Side-chain swaps in a minibinder against the TrkA RCK C-terminal domain

The target is the RCK C-terminal domain of the potassium uptake protein TrkA from Escherichia coli O6:H1: VGVSSLRRGVAEAIEAVAHGDESTSRVVGRVIDEIKLPPGTIIGAVVRGNDVMIANDNLRIEQGDHVIMFLTDKKFITDVERLFQP

The starting design is a 69-residue minibinder: GLTAEQFKKLIMEAFRKAADEMDEGGFSSEEDLKKFARIALEILLDMLKENGASEKTIKIVEDRIESLQ

The site consists of target strands and their adjoining loops. Binder helix 1 lies against a largely hydrophobic surface that includes target A13, V52, I68 and F70, and forms a salt bridge with target E15. Helix 2 covers target G40, I42 and F70, while helix 3 meets target I54, A55 and N56. All structures here are modeled, so every effect on binding is a prediction rather than a measurement.

The first variant makes the swap A37->D in binder helix 2 and is predicted to improve binding. The alanine has no persistent contact with the target, whereas the aspartate rests against target I42. A carboxylate is an unusual partner for isoleucine, so the benefit may come from added reach more than charge. D37 is carried forward.

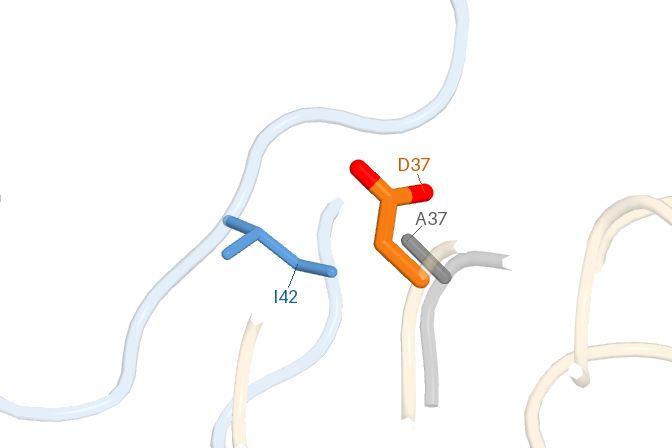
Binder swap A37->D beside target I42, with the old side chain in gray, the new one in orange and the target in blue. Only one of the repeated predictions is pictured each time, with dashes for its possible hydrogen bonds; the text goes by what most predictions agree on, which may be fewer bonds.

Together, F7->L and M12->Y in helix 1 are favored by the calculation. Leucine keeps the phenylalanine's contact with target V52. Where methionine touched target A13 and I14, tyrosine meets A13, I68 and F70, plausibly covering the hydrophobic surface better. The binder also shifts, bringing its I11 onto target F70 and drawing its F15 off target G44 and I68. Neither swap can be credited alone, and both are kept.

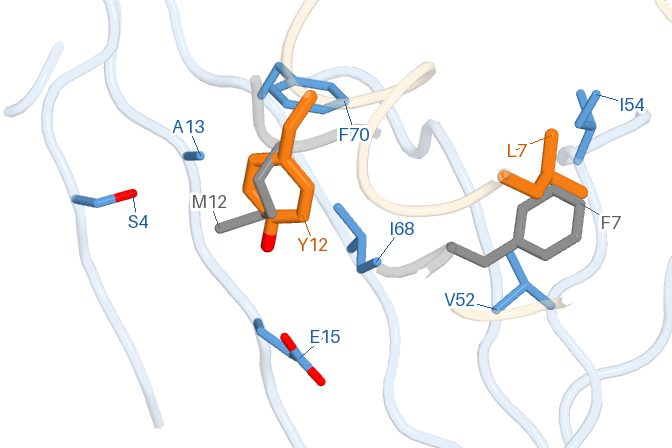
Binder swaps F7->L and M12->Y with target A13, V52, I68 and F70.

Pairing F27->G in a binder loop with R64->I in helix 3 is predicted to be very harmful. In the best design so far, F27 lies against target V10 and T72, while R64 touches target N56 and hydrogen-bonds to the backbone of A55. The variant has no reliable bound arrangement, perhaps because it gives up both the ring and the hydrogen-bond donor.

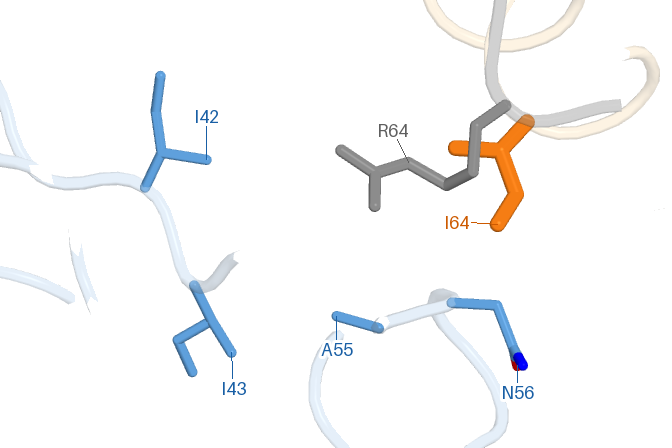
Binder swap R64->I, overlaid on the earlier pose near target A55 and N56.

A4->F with F15->M, both in helix 1, is strongly disfavored by the calculation. Binder A4 sits against target D51 and V52, and binder F15 against target F70, but the variant cannot be placed with confidence. Crowding at position 4 and loss of aromatic packing at position 15 are both possible causes.

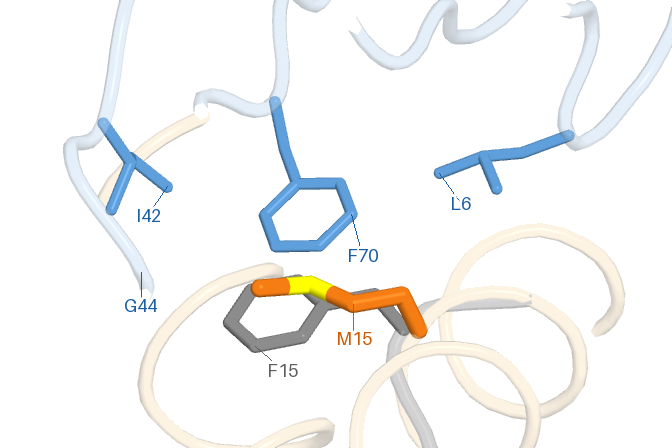
Binder swap F15->M, overlaid on the earlier pose near target I42, G44 and F70.

On its own, R64->F is predicted to impair binding severely. Phenylalanine cannot reproduce the arginine's hydrogen bond to the backbone of target A55, and no dependable complex emerges. A rigid, nonpolar ring probably suits the polar loop around target N56 poorly.

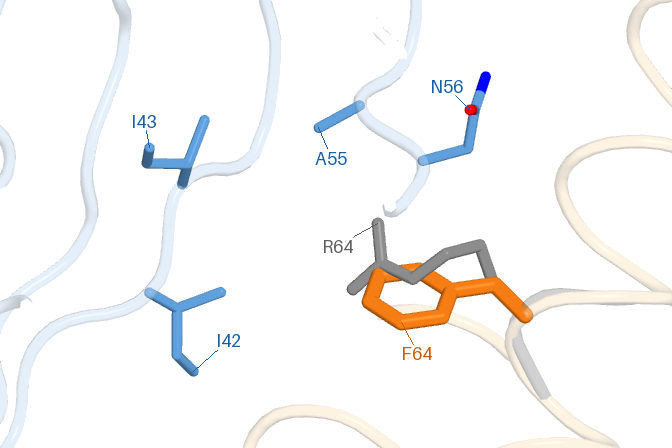
Binder swap R64->F, overlaid on the earlier pose near target A55 and N56.

The variant combining F15->Y in helix 1 and F36->V in helix 2 is predicted to be very harmful. Tyrosine retains target F70 and adds G44, but valine reaches only F70 where binder F36 also covered target I42 and T72. The binder moves, and its I11 leaves target F70. The reduced coverage points to valine as the likelier cause, although the pair does not isolate it.

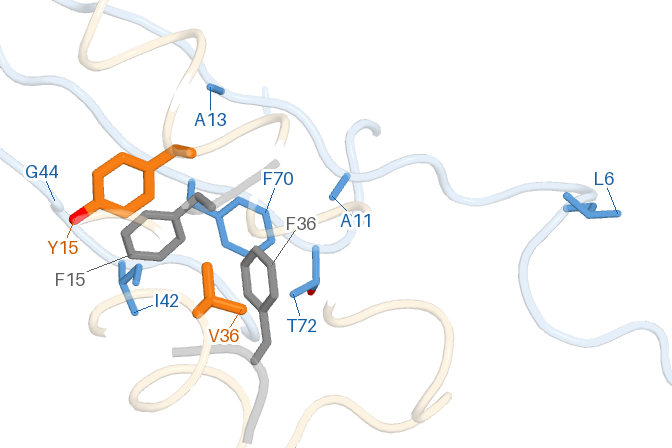
Binder swaps F15->Y and F36->V with target I42, G44, F70 and T72.

Y12->F, which removes only a hydroxyl from helix 1, is disfavored by the calculation. Either ring contacts target A13, I68 and F70, so these contacts do not explain the difference. The hydroxyl appears to contribute something beyond the packing of the ring, and binder Y12 stays.

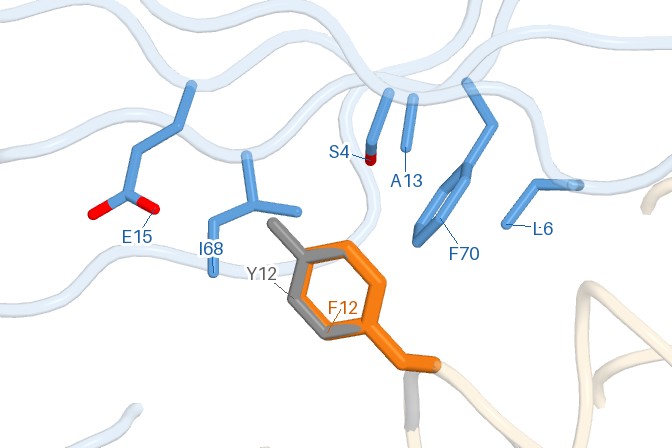
Binder swap Y12->F with target A13, E15, I68 and F70.

Swapping M22->Y in helix 1 and L44->T in helix 2 is predicted to impair binding greatly. Position 22 trades a backbone hydrogen bond to target R7 for packing against F70 and T72, and position 44 loses its light touch on target I54. As the binder shifts, its A4 leaves target D51 and V52. The new aromatic contacts apparently do not offset the disruption.

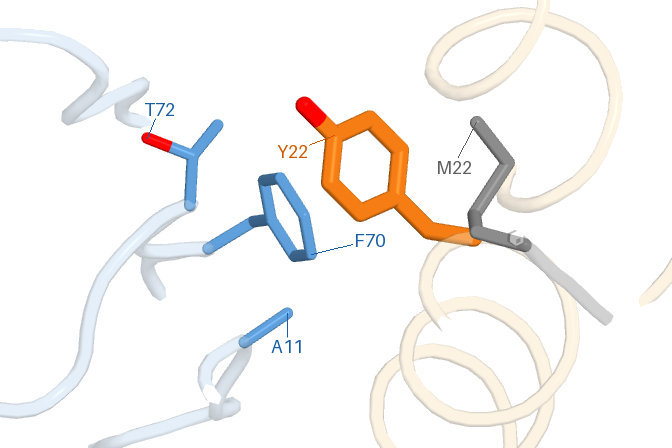
Binder swap M22->Y near target A11, F70 and T72, with the old binder overlaid on the new pose.

D20->E and M22->D in helix 1, together with T57->V in helix 3, are heavily disfavored by the calculation. Beforehand, binder D20 and T57 only graze target R7 and I54, respectively, and binder M22 makes a backbone hydrogen bond to R7. The variant yields no trustworthy placement, and these sparse contacts do not identify the cause.

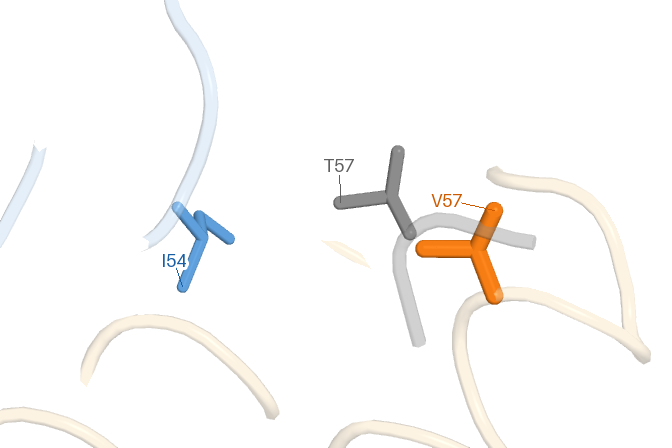
Binder swap T57->V, overlaid on the earlier pose near target I54.

Introducing F27->I and F36->M is predicted to be very harmful. Loop position 27 keeps target T72 but exchanges V10 for F70, while position 36 keeps target I42 and F70 but loses T72. Binder Y12 also parts from target F70, and binder A19 loses a backbone hydrogen bond to target R7. Hydrophobicity alone may not replace the broad, flat rings here.

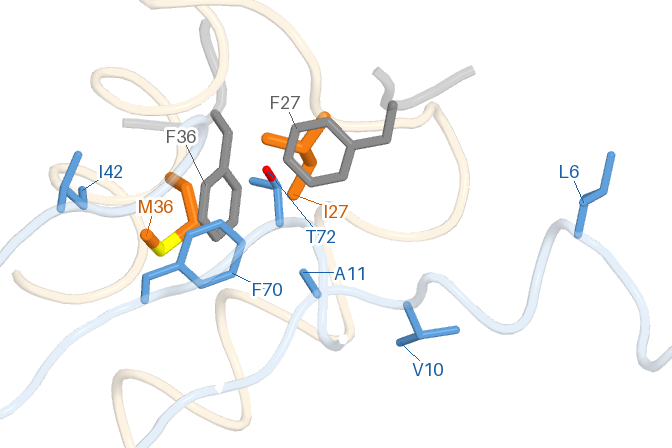
Binder swaps F27->I and F36->M with target V10, I42, F70 and T72.

With L48->G in helix 2 and I60->M in helix 3, the next variant is predicted to impair binding sharply. Target I54 is brushed by binder L48 and contacted by binder I60 in the best design so far, whereas the variant finds no convincing position. Glycine may destabilize the helix, or methionine may fit poorly.

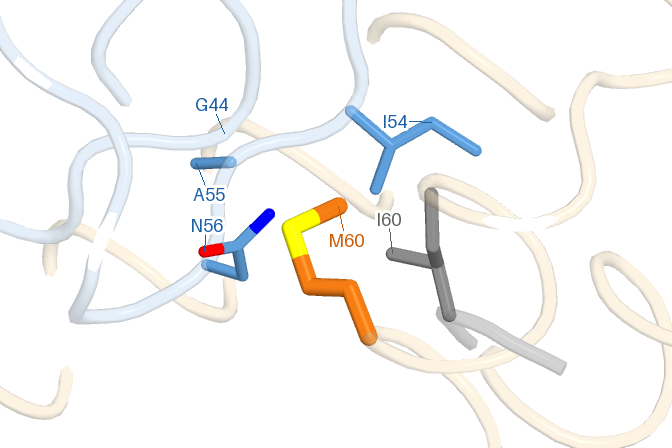
Binder swap I60->M, overlaid on the earlier pose near target I54.

The helix 1 pair L7->V and D20->I is strongly disfavored by the calculation. Binder L7 normally rests on target V52 and binder D20 skims target R7, but the variant's placement is uncertain. Valine may be too short to reach V52, and both new residues are beta-branched, a shape that helices tend to accommodate less well.

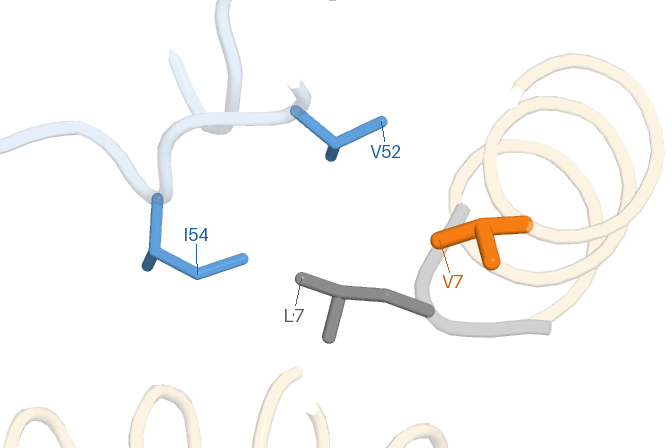
Binder swap L7->V with target V52 and I54.

Combining K8->G in helix 1 with R64->K is predicted to be highly harmful. Glycine cannot supply the lysine's salt bridge to target E15 or its packing against target V52 and I68. At position 64, lysine keeps the charge but may not reach the backbone of target A55 as arginine does. No reliable complex is available to separate these effects.

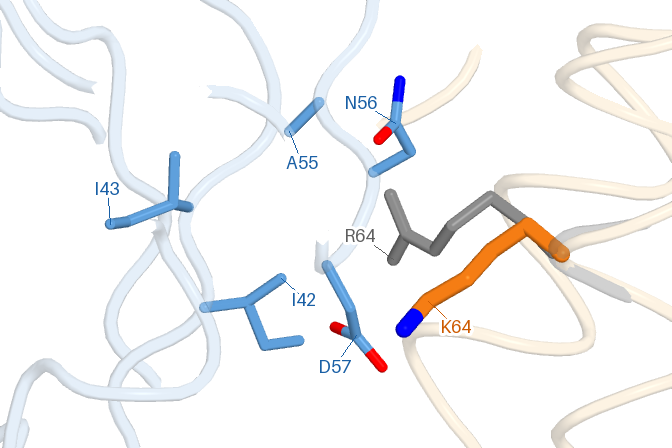
Binder swap R64->K, overlaid on the earlier pose near target A55, N56 and D57.

I11->W plus F15->V is predicted to impair binding substantially. The original side chains, a turn apart on helix 1, both lie against target F70, and the variant has no well-defined bound position. Enlarging one while shrinking the other probably spoils the surface that fits this ring.

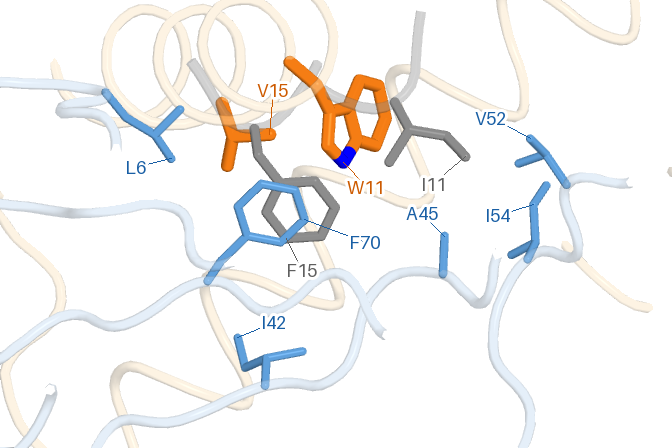
Binder swaps I11->W and F15->V, overlaid on the earlier pose near target A45, I54 and F70.

A variant carrying F15->Y, D20->E and the loop swap E24->V is predicted to be helpful. Position 15 stays on target F70, and position 20 remains in marginal contact with target R7. Position 24 gives up a salt bridge to R7 and only grazes R7 and V10, so the contacts do not explain the gain. All three swaps are kept. F15->Y and D20->E each appeared in a disfavored variant earlier, which suggests that those losses depended on the accompanying swaps.

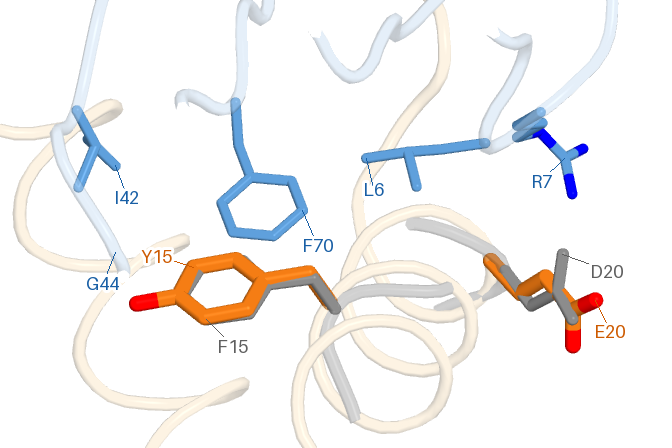
Binder swaps F15->Y and D20->E with target R7, I42, G44 and F70.

E13->Q in helix 1 is predicted to be harmless, leaving binding about the same. Neither side chain steadily touches the target. The hydrogen bond from binder R64 to target A55 disappears without evident cost, so that bond alone may not explain the value of arginine. The swap is not kept.

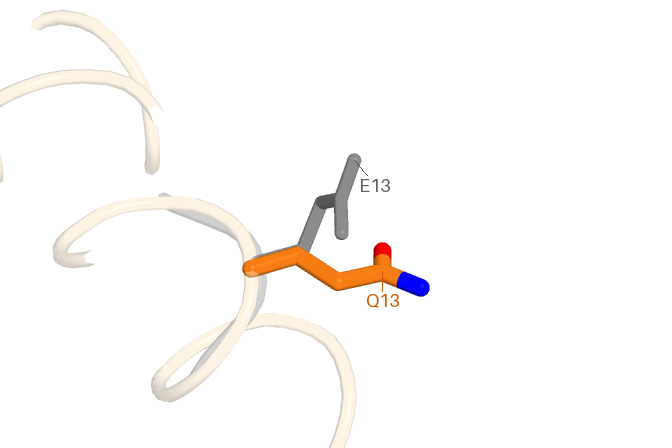
Binder swap E13->Q, with no target residue close enough to be drawn.

K8->T, joined by L33->G and L48->E in helix 2, is heavily disfavored by the calculation. Threonine loses the salt bridge to target E15 and only skims V47, V52 and I68. Glycine gives up most of the packing of binder L33 against target G40 and I42, and position 48 loses its faint contact with target I54. Any of these losses could contribute.

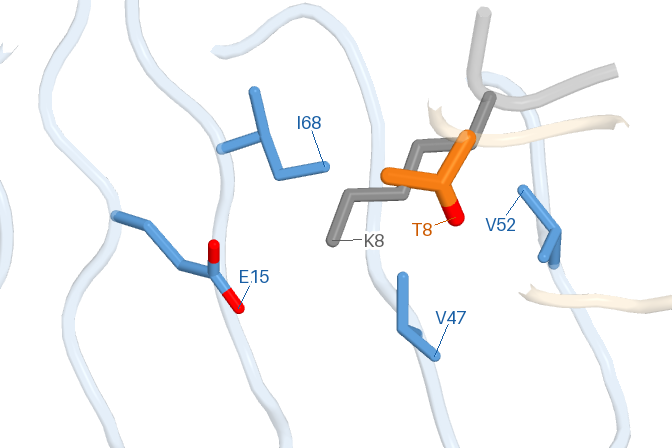
Binder swap K8->T with target E15, V47, V52 and I68.

Making R16->F in helix 1 and E30->K in helix 2 is predicted to improve binding. Arginine touched only target L6, whereas phenylalanine spreads across the strand residues L6, R8, A11, E12 and A13. Binder Y15 gains target I42 and G44, and binder F27 gains a backbone hydrogen bond to target T72. Position 30 has no lasting target contact in either form, so the ring is the likelier contributor, though a charge effect cannot be excluded. Both swaps are carried forward.

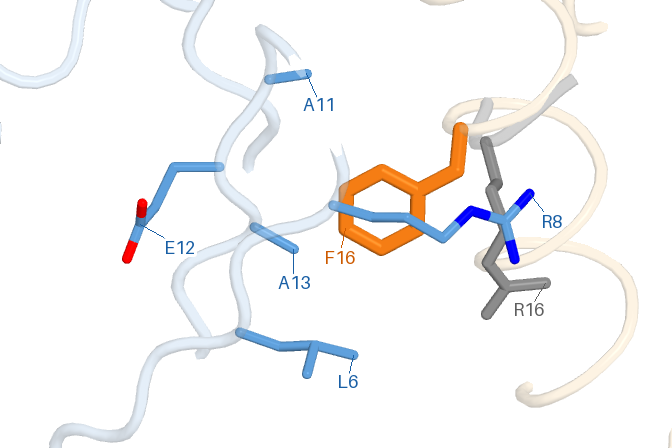
Binder swap R16->F with target L6, R8, A11, E12 and A13.

In helix 3, I60->A with V61->A is predicted to be roughly neutral. Both positions retreat from packing against target I54 to grazing it, while binder L44 gains contact with I54 and may compensate. Elsewhere, binder L33 gains target T72 and binder F36 loses target F70. The best design so far is unchanged.

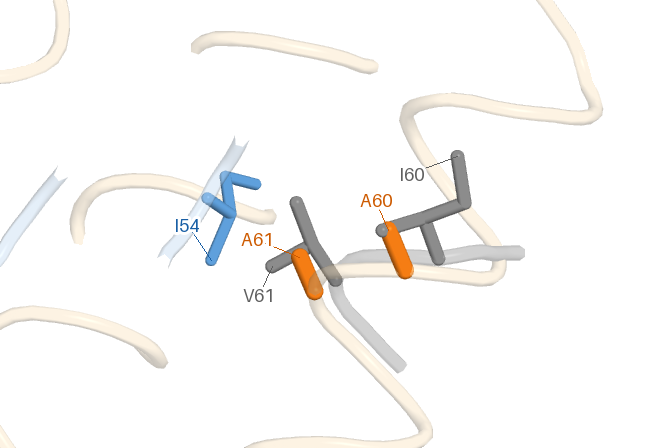
Binder swaps I60->A and V61->A with target I54.

The best design overall carries F7->L, M12->Y, F15->Y, R16->F, D20->E, E24->V, E30->K and A37->D. It is strongly favored over the start by the calculation, and its interface is modeled with confidence.

Its sequence is: GLTAEQLKKLIYEAYFKAAEEMDVGGFSSKEDLKKFDRIALEILLDMLKENGASEKTIKIVEDRIESLQ

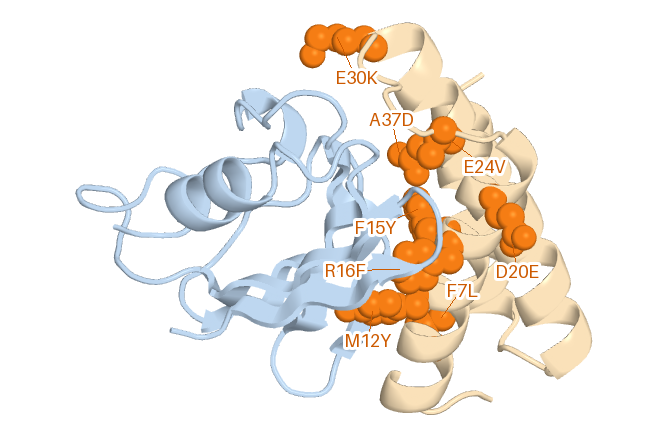
The final complex, with the target in pale blue, the binder in pale orange and side chains that differ from the start as orange spheres.

Against this target, the predictions favor broad aromatic coverage of the strands. In the final model, binder Y12 lies on target A13 and I68 and hydrogen-bonds to E15, which may explain its advantage over phenylalanine. Binder Y15 and F36 share target I42 and F70, binder F16 covers the patch around target L6 and A11, and binder F27 meets target T72. Aliphatic side chains complete the surface, with binder L7 on target V52, binder I11 on target A45, I54 and F70, and binder L33 on target G40 and I42. Beside I42, aspartate is favored over alanine at binder position 37.

At the polar edges, the predictions favor keeping binder K8 opposite target E15, and binder R64 against target A55 and N56, where it also forms a salt bridge to D57 in the final model. Binder positions 60 and 61 tolerate alanine, and position 13 tolerates glutamine. The calculation disfavors phenylalanine at binder positions 12 and 64. It also disfavors variants that remove the rings at 15, 27 or 36, put tryptophan at 11, or introduce glycine into the helices, although that evidence comes only from combined swaps.